Q: The target is a DUF211 domain-containing protein: MSDIKRIVLDVLKPHKPSIVEMCLKLTTIKGVEGVNCTMDEVDQDTESVRITIEGPGIDFDKIEATLRESGAVIHSVDSVAAGKKLVEDVRVPQHR

The starting binder is: NREERERLRRKLIRYIDAAQRAAARFWYLYRANGGDPRYLRRYLIYFRYRERMRARLAALLAQ

The predicted pose of the binder on its target:
């Protein structure tokens, strides 16, 4: 079982399936407890979506395969949290 | 500002790369699956998206 507890993805997808359908499908994957899909930009034939996934043992290969089946592509992996403790991202103050 | 402009530039480059990979994959699937129009449609979606992002990048670099 993977030790990934949270992963944040920037995903490019066709308009179909909808963001709702995609979000629900991701919740069915073993090791996933919750999914948030937030639309970032809408283009003529595609949408970019920020996908946040949390669970006790997220299988990244399965997530990627499921997205590929829907015609989506992972644009980037923006954040990964792994290990026994979920460590939150801490914004570092800039020089001000 | 300069940092925001640089972030957008890197984002557009990543988007172009992702769209190119997706288009290439769907072209391959189209040829490999007897010309299934679902794959051709997805190829065209990502090919056109890549071209629009390249135009945005060119406009950004011209500033």
């Amino acid at each position: 079982m993977s030790d990934i507890k949270r992963i944040v993805l920037d995903v490019l997808k066709p308009h179909k399936p909808s963001i709702v359908e995609m979000c629900l499908k991701l919740t069915t994957i073993k090791g996933v407890e919750g999914v948030n899909c937030t639309m970032d930009e809408v283009d003529q034939d595609t949408e970019s979506v920020r996908i946040t996934i949390e669970g006790p043992g997220i299988d990244f290969d399965k997530i990627e395969a499921t997205l590929r089946e829907s015609g989506a592509v992972i644009h980037s992996v923006d954040s990964v949290a792994a290990g026994k403790k979920l460590v939150e991202d801490v914004r570092v103050p800039q020089h001000r | 500002n300069r940092e925001e402009r640089e972030r957008l530039r890197r984002k557009l480059i990543r988007y172009i790369d992702a769209a190119q990979r997706a288009a290439a994959r769907f072209w391959y699937l189209y040829r490999a699956n007897g010309g299934d129009p679902r794959y051709l449609r997805r190829y065209l979606i990502y090919f056109r998206y890549r071209e629009r992002m390249r135009a945005r990048l060119a406009a950004l670099l011209a500033q």

A: All structures and binding effects here are computed, and none has been tested experimentally.

Q: The first step is p.Arg42Glu, in the binder's second helix, where the arginine rests against target Gly71. Does it favour or disfavour binding?

A: It is predicted to disfavour binding. Glutamate only grazes target Pro14 and Gly71, and binder Arg14 loses contact with target His75. The shorter, acidic side chain probably covers this patch less well.

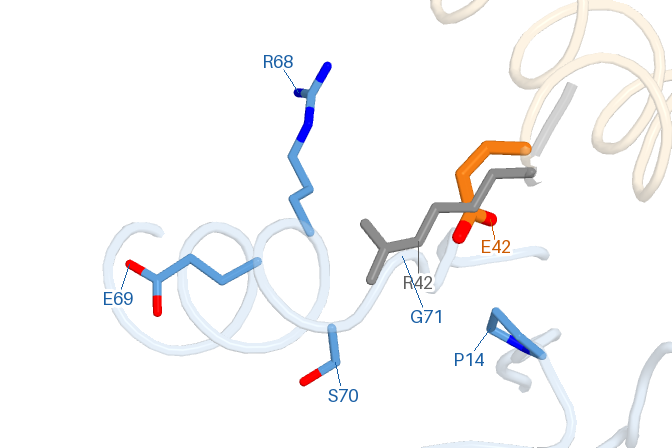
The p.Arg42Glu site near target Pro14 and Gly71, with the old side chain gray, the new one orange and target residues blue. Here and below, any dashes link polar atoms that lie close in one sampled model; a bond that most other predictions lack is treated as absent in the text.

Q: Binder Glu3, in the first helix, brushes target Gln94. What does p.Glu3Met do to affinity?

A: Nothing meaningful, by prediction, so the starting design remains the incumbent. Methionine finds no lasting contact, suggesting this position contributes little.

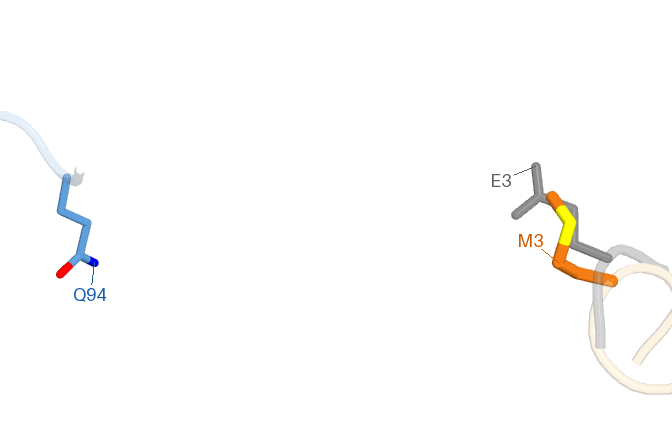
The p.Glu3Met site with target Gln94.

Q: Binder Tyr15 hydrogen-bonds to target Asp10 and meets His75 through packing and a backbone hydrogen bond. Binder Tyr46 lies against target Leu12 and Val73 and hydrogen-bonds to the Leu12 and Gly71 backbone. Is p.Tyr15Arg/p.Tyr46Phe tolerated without loss of affinity?

A: No, predicted affinity is lost. Arg15 keeps contact with target His75 and forms salt bridges with Asp10, Asp40 and Glu41, while binder Lys11 loses its bridge to Glu41. Phe46 still packs but lacks the hydroxyl for those backbone bonds. Either substitution could be responsible.

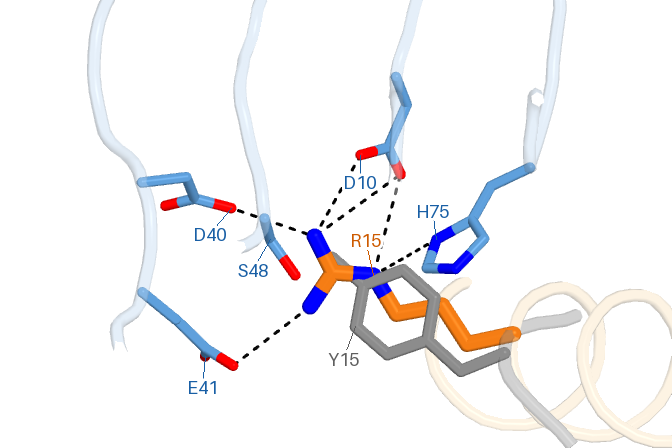
The p.Tyr15Arg site with target Asp10, Asp40, Glu41 and His75.

Q: How does predicted affinity change with p.Glu3Pro/p.Tyr15Ala, replacing the glutamate near target Gln94 and the tyrosine touching Asp10 and His75?

A: It holds steady, and the incumbent stays. Pro3 has no stable contact, and Ala15 retains only the backbone hydrogen bond with target His75. The ring at binder position 15 therefore seems dispensable.

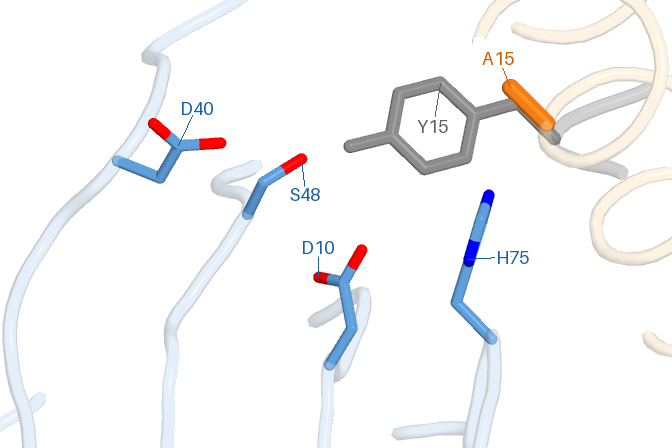
The p.Tyr15Ala site with target Asp10 and His75.

Q: Binder Arg14 leans on target His75, and binder Glu3 skims Gln94. Does p.Glu3Gln/p.Arg14Asn make a weaker binder?

A: No, modelled binding is about unchanged, and neither substitution is kept. Neither new residue holds a target contact, so the arginine's packing appears to matter little here.

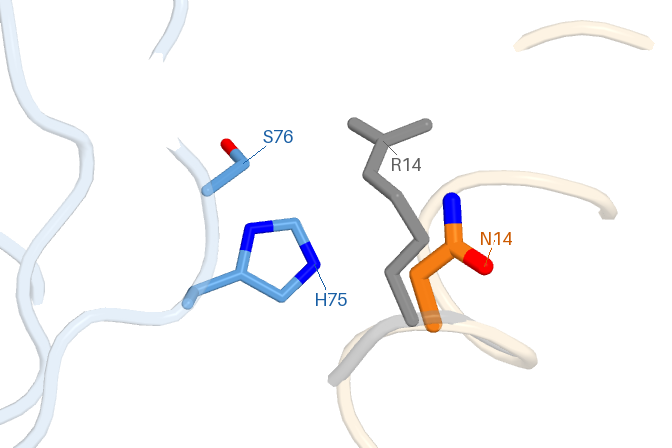
The p.Arg14Asn site with target His75 and Ser76.

Q: Binder Lys11, in the first helix, forms salt bridges with target Asp40 and Glu41. Does p.Lys11Asn favour or disfavour binding?

A: It disfavours binding in the prediction. Asparagine gives up the bridges for a glancing touch on target His75, and binder Tyr15 loses its hydrogen bond to Asp10. Asparagine may be too short to provide a replacement contact.

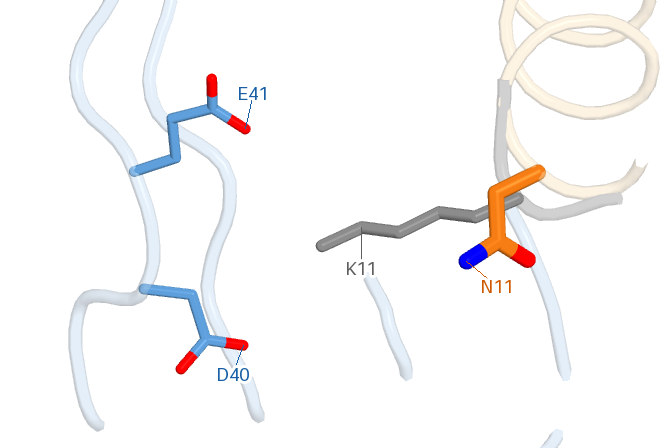
The p.Lys11Asn site with target Asp40 and Glu41.

Q: Binder Leu61, late in the second helix, has no persistent target contact. What does p.Leu61Glu do to affinity?

A: Computed affinity stays level, leaving the incumbent in place. Glutamate makes no lasting contact either, as expected for a position outside the interface.

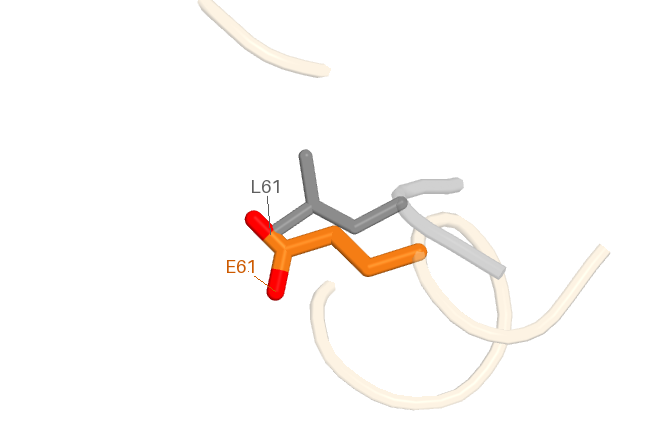
The p.Leu61Glu site, with no target residue close enough to draw.

Q: Binder Tyr15 engages target Asp10 and His75, while binder Phe26 sits against Gly71. Is p.Tyr15Ser/p.Phe26Glu tolerated without loss of affinity?

A: Yes, and predicted affinity even improves greatly, making this the incumbent. Ser15 keeps the backbone bond with target His75 and adds further hydrogen bonding to it, while Glu26 hardly reaches Gly71. Binder Arg21 now hydrogen-bonds to the target backbone at Ile74. Binder Arg25 does so at Gly71 and Ala72, and its charge no longer crowds that of target Arg68. Shedding bulky rings may let the first helix settle against this backbone, though neither substitution can be credited alone.

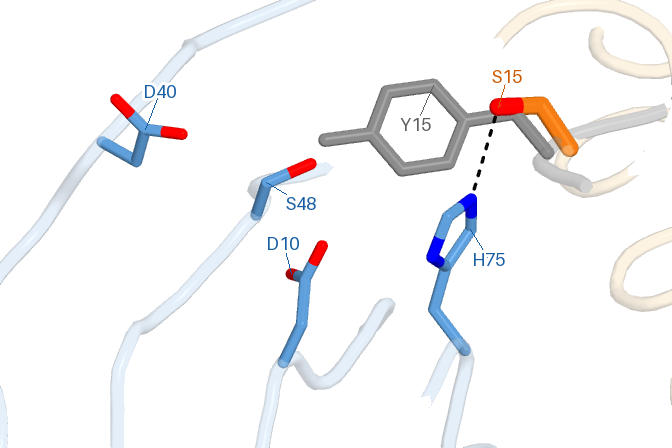
The p.Tyr15Ser site with target Asp10 and His75.

Q: Binder Ser15 now hydrogen-bonds to target His75, and binder Tyr49, in the second helix, contacts Leu12 and Asp43. Describe the change in predicted affinity from p.Ser15Arg/p.Tyr49Phe.

A: Predicted affinity falls. Arg15 trades the bonds with target His75 for a salt bridge to Glu41 and a hydrogen bond to Ser48. Phe49 keeps the packing and adds target Thr46. Losing the His75 bonds is a plausible cause, but this step cannot separate the substitutions.

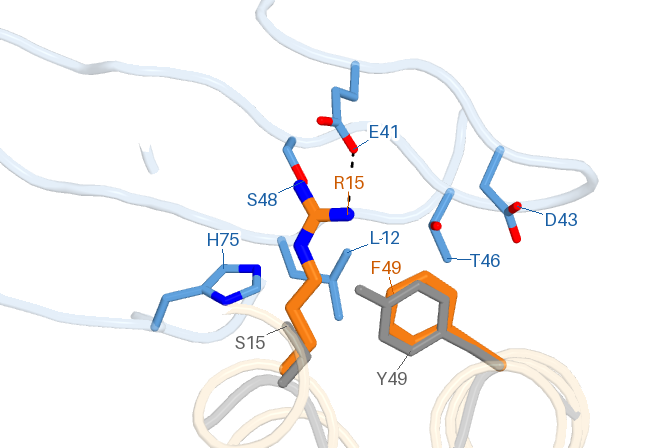
The p.Ser15Arg/p.Tyr49Phe sites with target Leu12, Glu41, Asp43, Ser48 and His75.

Q: Binder Lys11 pairs with target Glu41, and binder Arg52 pairs with Asp43 and hydrogen-bonds to Gln44. Does p.Lys11Arg/p.Arg52Thr weaken binding?

A: No, predicted binding is essentially unchanged, and the incumbent stands. Arg11 bridges to target Asp10 and lies against His75. Thr52 disengages, and binder Tyr49 loses contact with Asp43. A gain may offset a loss, or both may be minor.

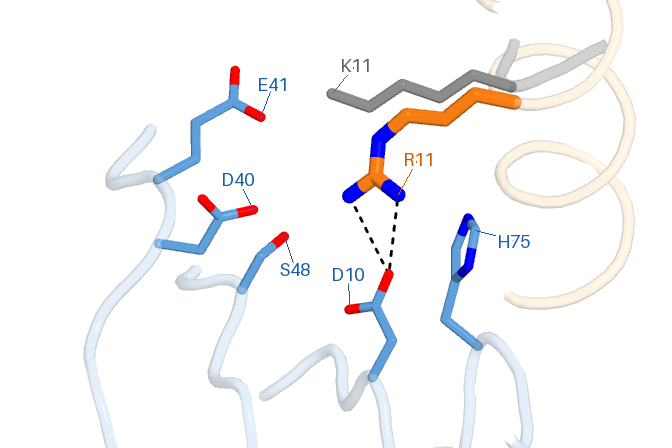
The p.Lys11Arg site with target Asp10, Glu41 and His75.

Q: Binder Arg25 rests on target Arg68 and bonds to the Gly71 and Ala72 backbone, while binder Glu26 grazes Gly71. Does p.Arg25Ile/p.Glu26Leu favour or disfavour binding?

A: It is predicted to disfavour binding strongly. The binder cannot be placed reliably, so its new contacts are unknown. Isoleucine's side chain cannot supply arginine's hydrogen bonds, which may matter, though the leucine could also contribute.

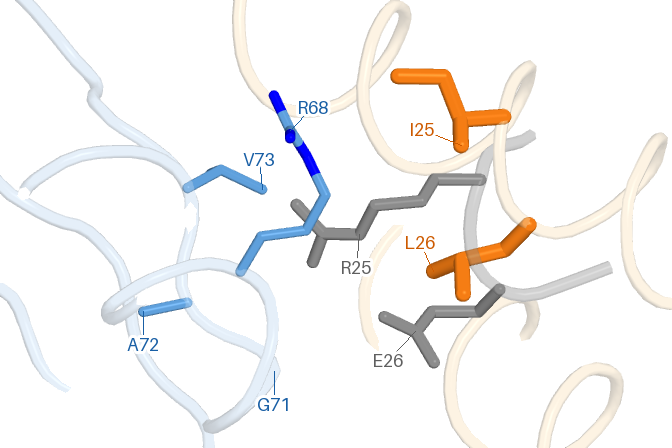
The p.Arg25Ile/p.Glu26Leu sites with target Arg68, Gly71, Ala72 and Val73.

Q: What does p.Lys11Tyr, replacing the lysine paired with target Glu41, do to affinity?

A: It raises predicted affinity, and this design becomes the incumbent. Tyrosine forgoes the salt bridge and settles against target His75. Taken with the asparagine and arginine results, this suggests binder position 11 needs enough reach for a substantial contact, with charge optional.

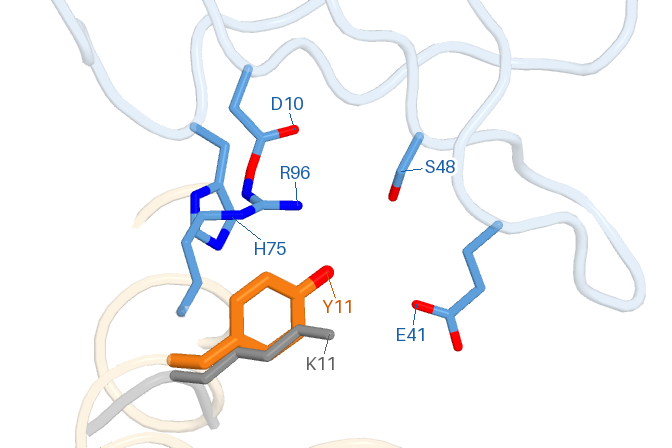
The p.Lys11Tyr site with target Glu41 and His75.

Q: Binder Ser15 still hydrogen-bonds to target His75. Is p.Ser15Arg alone tolerated without loss of affinity?

A: No, computed affinity drops sharply. Arginine bridges to target Asp10, bonds to Ser48 and presses on His75, but the hydrogen bonds to His75 vanish, as does binder Tyr11's packing there. The long side chain probably competes with Tyr11 for the histidine.

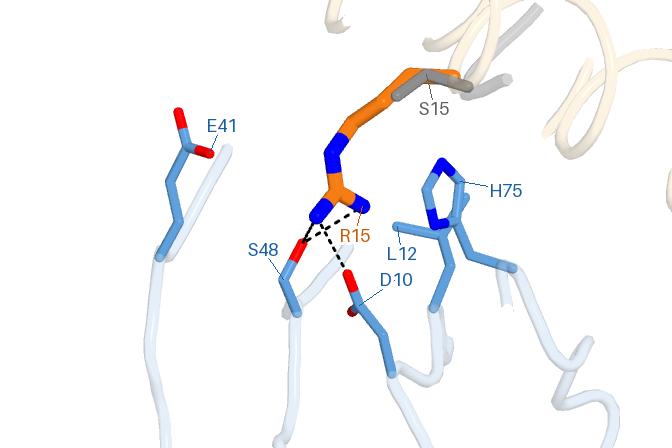
The p.Ser15Arg site with target Asp10, Ser48 and His75.

Q: Binder Ile45, in the second helix, touches target Asp45. How does predicted affinity respond to p.Ile45Met?

A: It falls. Methionine reaches target Pro14 and Thr46 as well as Asp45, and binder Arg52 gains a salt bridge to Asp45, so the contacts do not explain the loss.

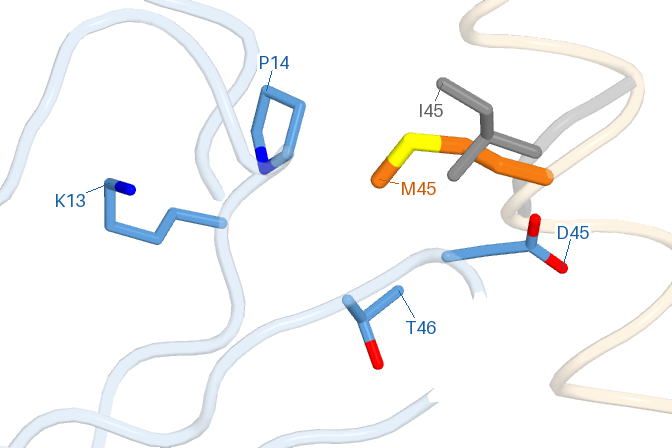
The p.Ile45Met site with target Pro14, Asp45 and Thr46.

Q: Binder Ala18, in the first helix, sits against target His75. Does p.Ala18Leu make a weaker binder?

A: Yes, it is predicted to be weaker. Leucine spreads over target Val73, Ile74 and His75, but binder Arg14 loses its packing, binder Ser15 and Arg21 lose backbone hydrogen bonds, and binder Arg25 again nears the like charge of target Arg68. The extra bulk probably wedges the helix out of position.

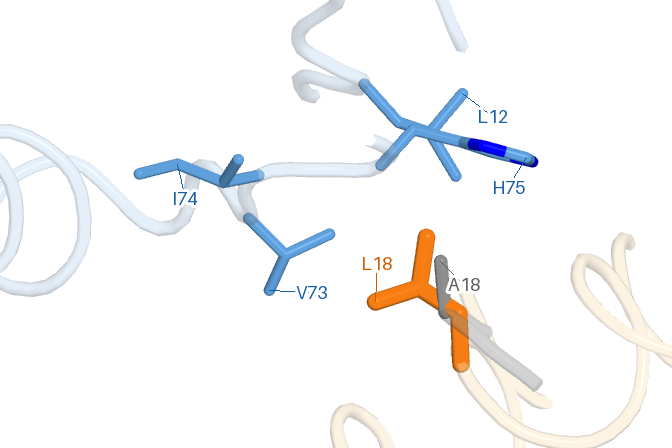
The p.Ala18Leu site with target Val73, Ile74 and His75.

Q: Binder Arg14 contacts target His75, and binder Ala22 contacts Val73. Does p.Arg14Asn/p.Ala22Met favour or disfavour binding?

A: It heavily disfavours modelled binding. Asn14 still touches target His75, and Met22 covers Gly71, Ala72 and Val73. However, binder Arg25 loses its bonds to the target backbone and approaches the charge of Arg68. Crowding by methionine is the likelier cause, since Asn14 is tolerated in an earlier, different background.

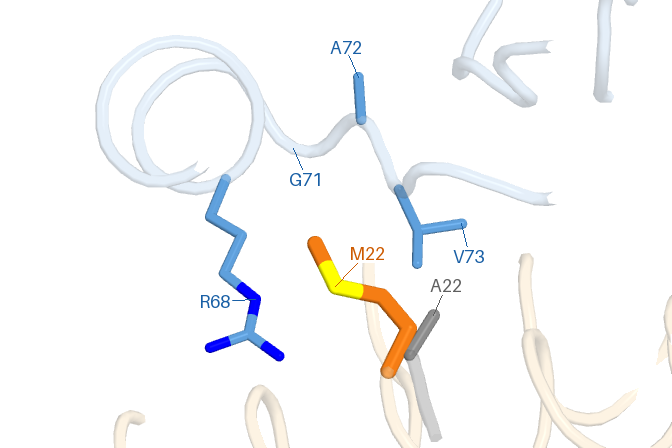
The p.Ala22Met site with target Arg68, Gly71, Ala72 and Val73.

Q: Which design is best overall?

A: The one carrying p.Lys11Tyr/p.Tyr15Ser/p.Phe26Glu, which has a confidently modelled interface and is predicted to bind far better than the start. Its sequence is: NREERERLRRYLIRSIDAAQRAAAREWYLYRANGGDPRYLRRYLIYFRYRERMRARLAALLAQ

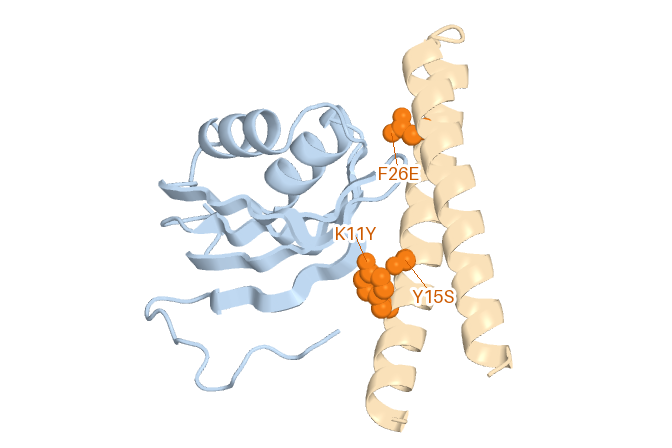
The final complex, with the target pale blue, the binder pale orange and side chains that differ from the start as orange spheres.

Q: What does this target want from a binder?

A: The predictions favour a first helix fitted closely along target Gly71 to His75. On the binder, that means tyrosine at 11 against the histidine, small residues at 15, 18 and 22, and arginines at 21 and 25 hydrogen-bonding to the target backbone. Glu26 is favoured together with Ser15, though its own contribution is unresolved.

On the binder's second helix, they favour keeping Arg42, Ile45 and probably Tyr46, whose hydroxyl reaches the target backbone. Binder Tyr49 covers target Leu12 and Thr46, while binder Arg48 and Arg52 pair with target Asp45 and Asp43 respectively, although Arg52 may be replaceable.

They argue against asparagine at binder position 11, arginine at 15, glutamate at 42, and added bulk at 18 and probably 22. Extra packing or salt bridges appear a poor trade when they cost the backbone hydrogen bonds along target Gly71 to His75.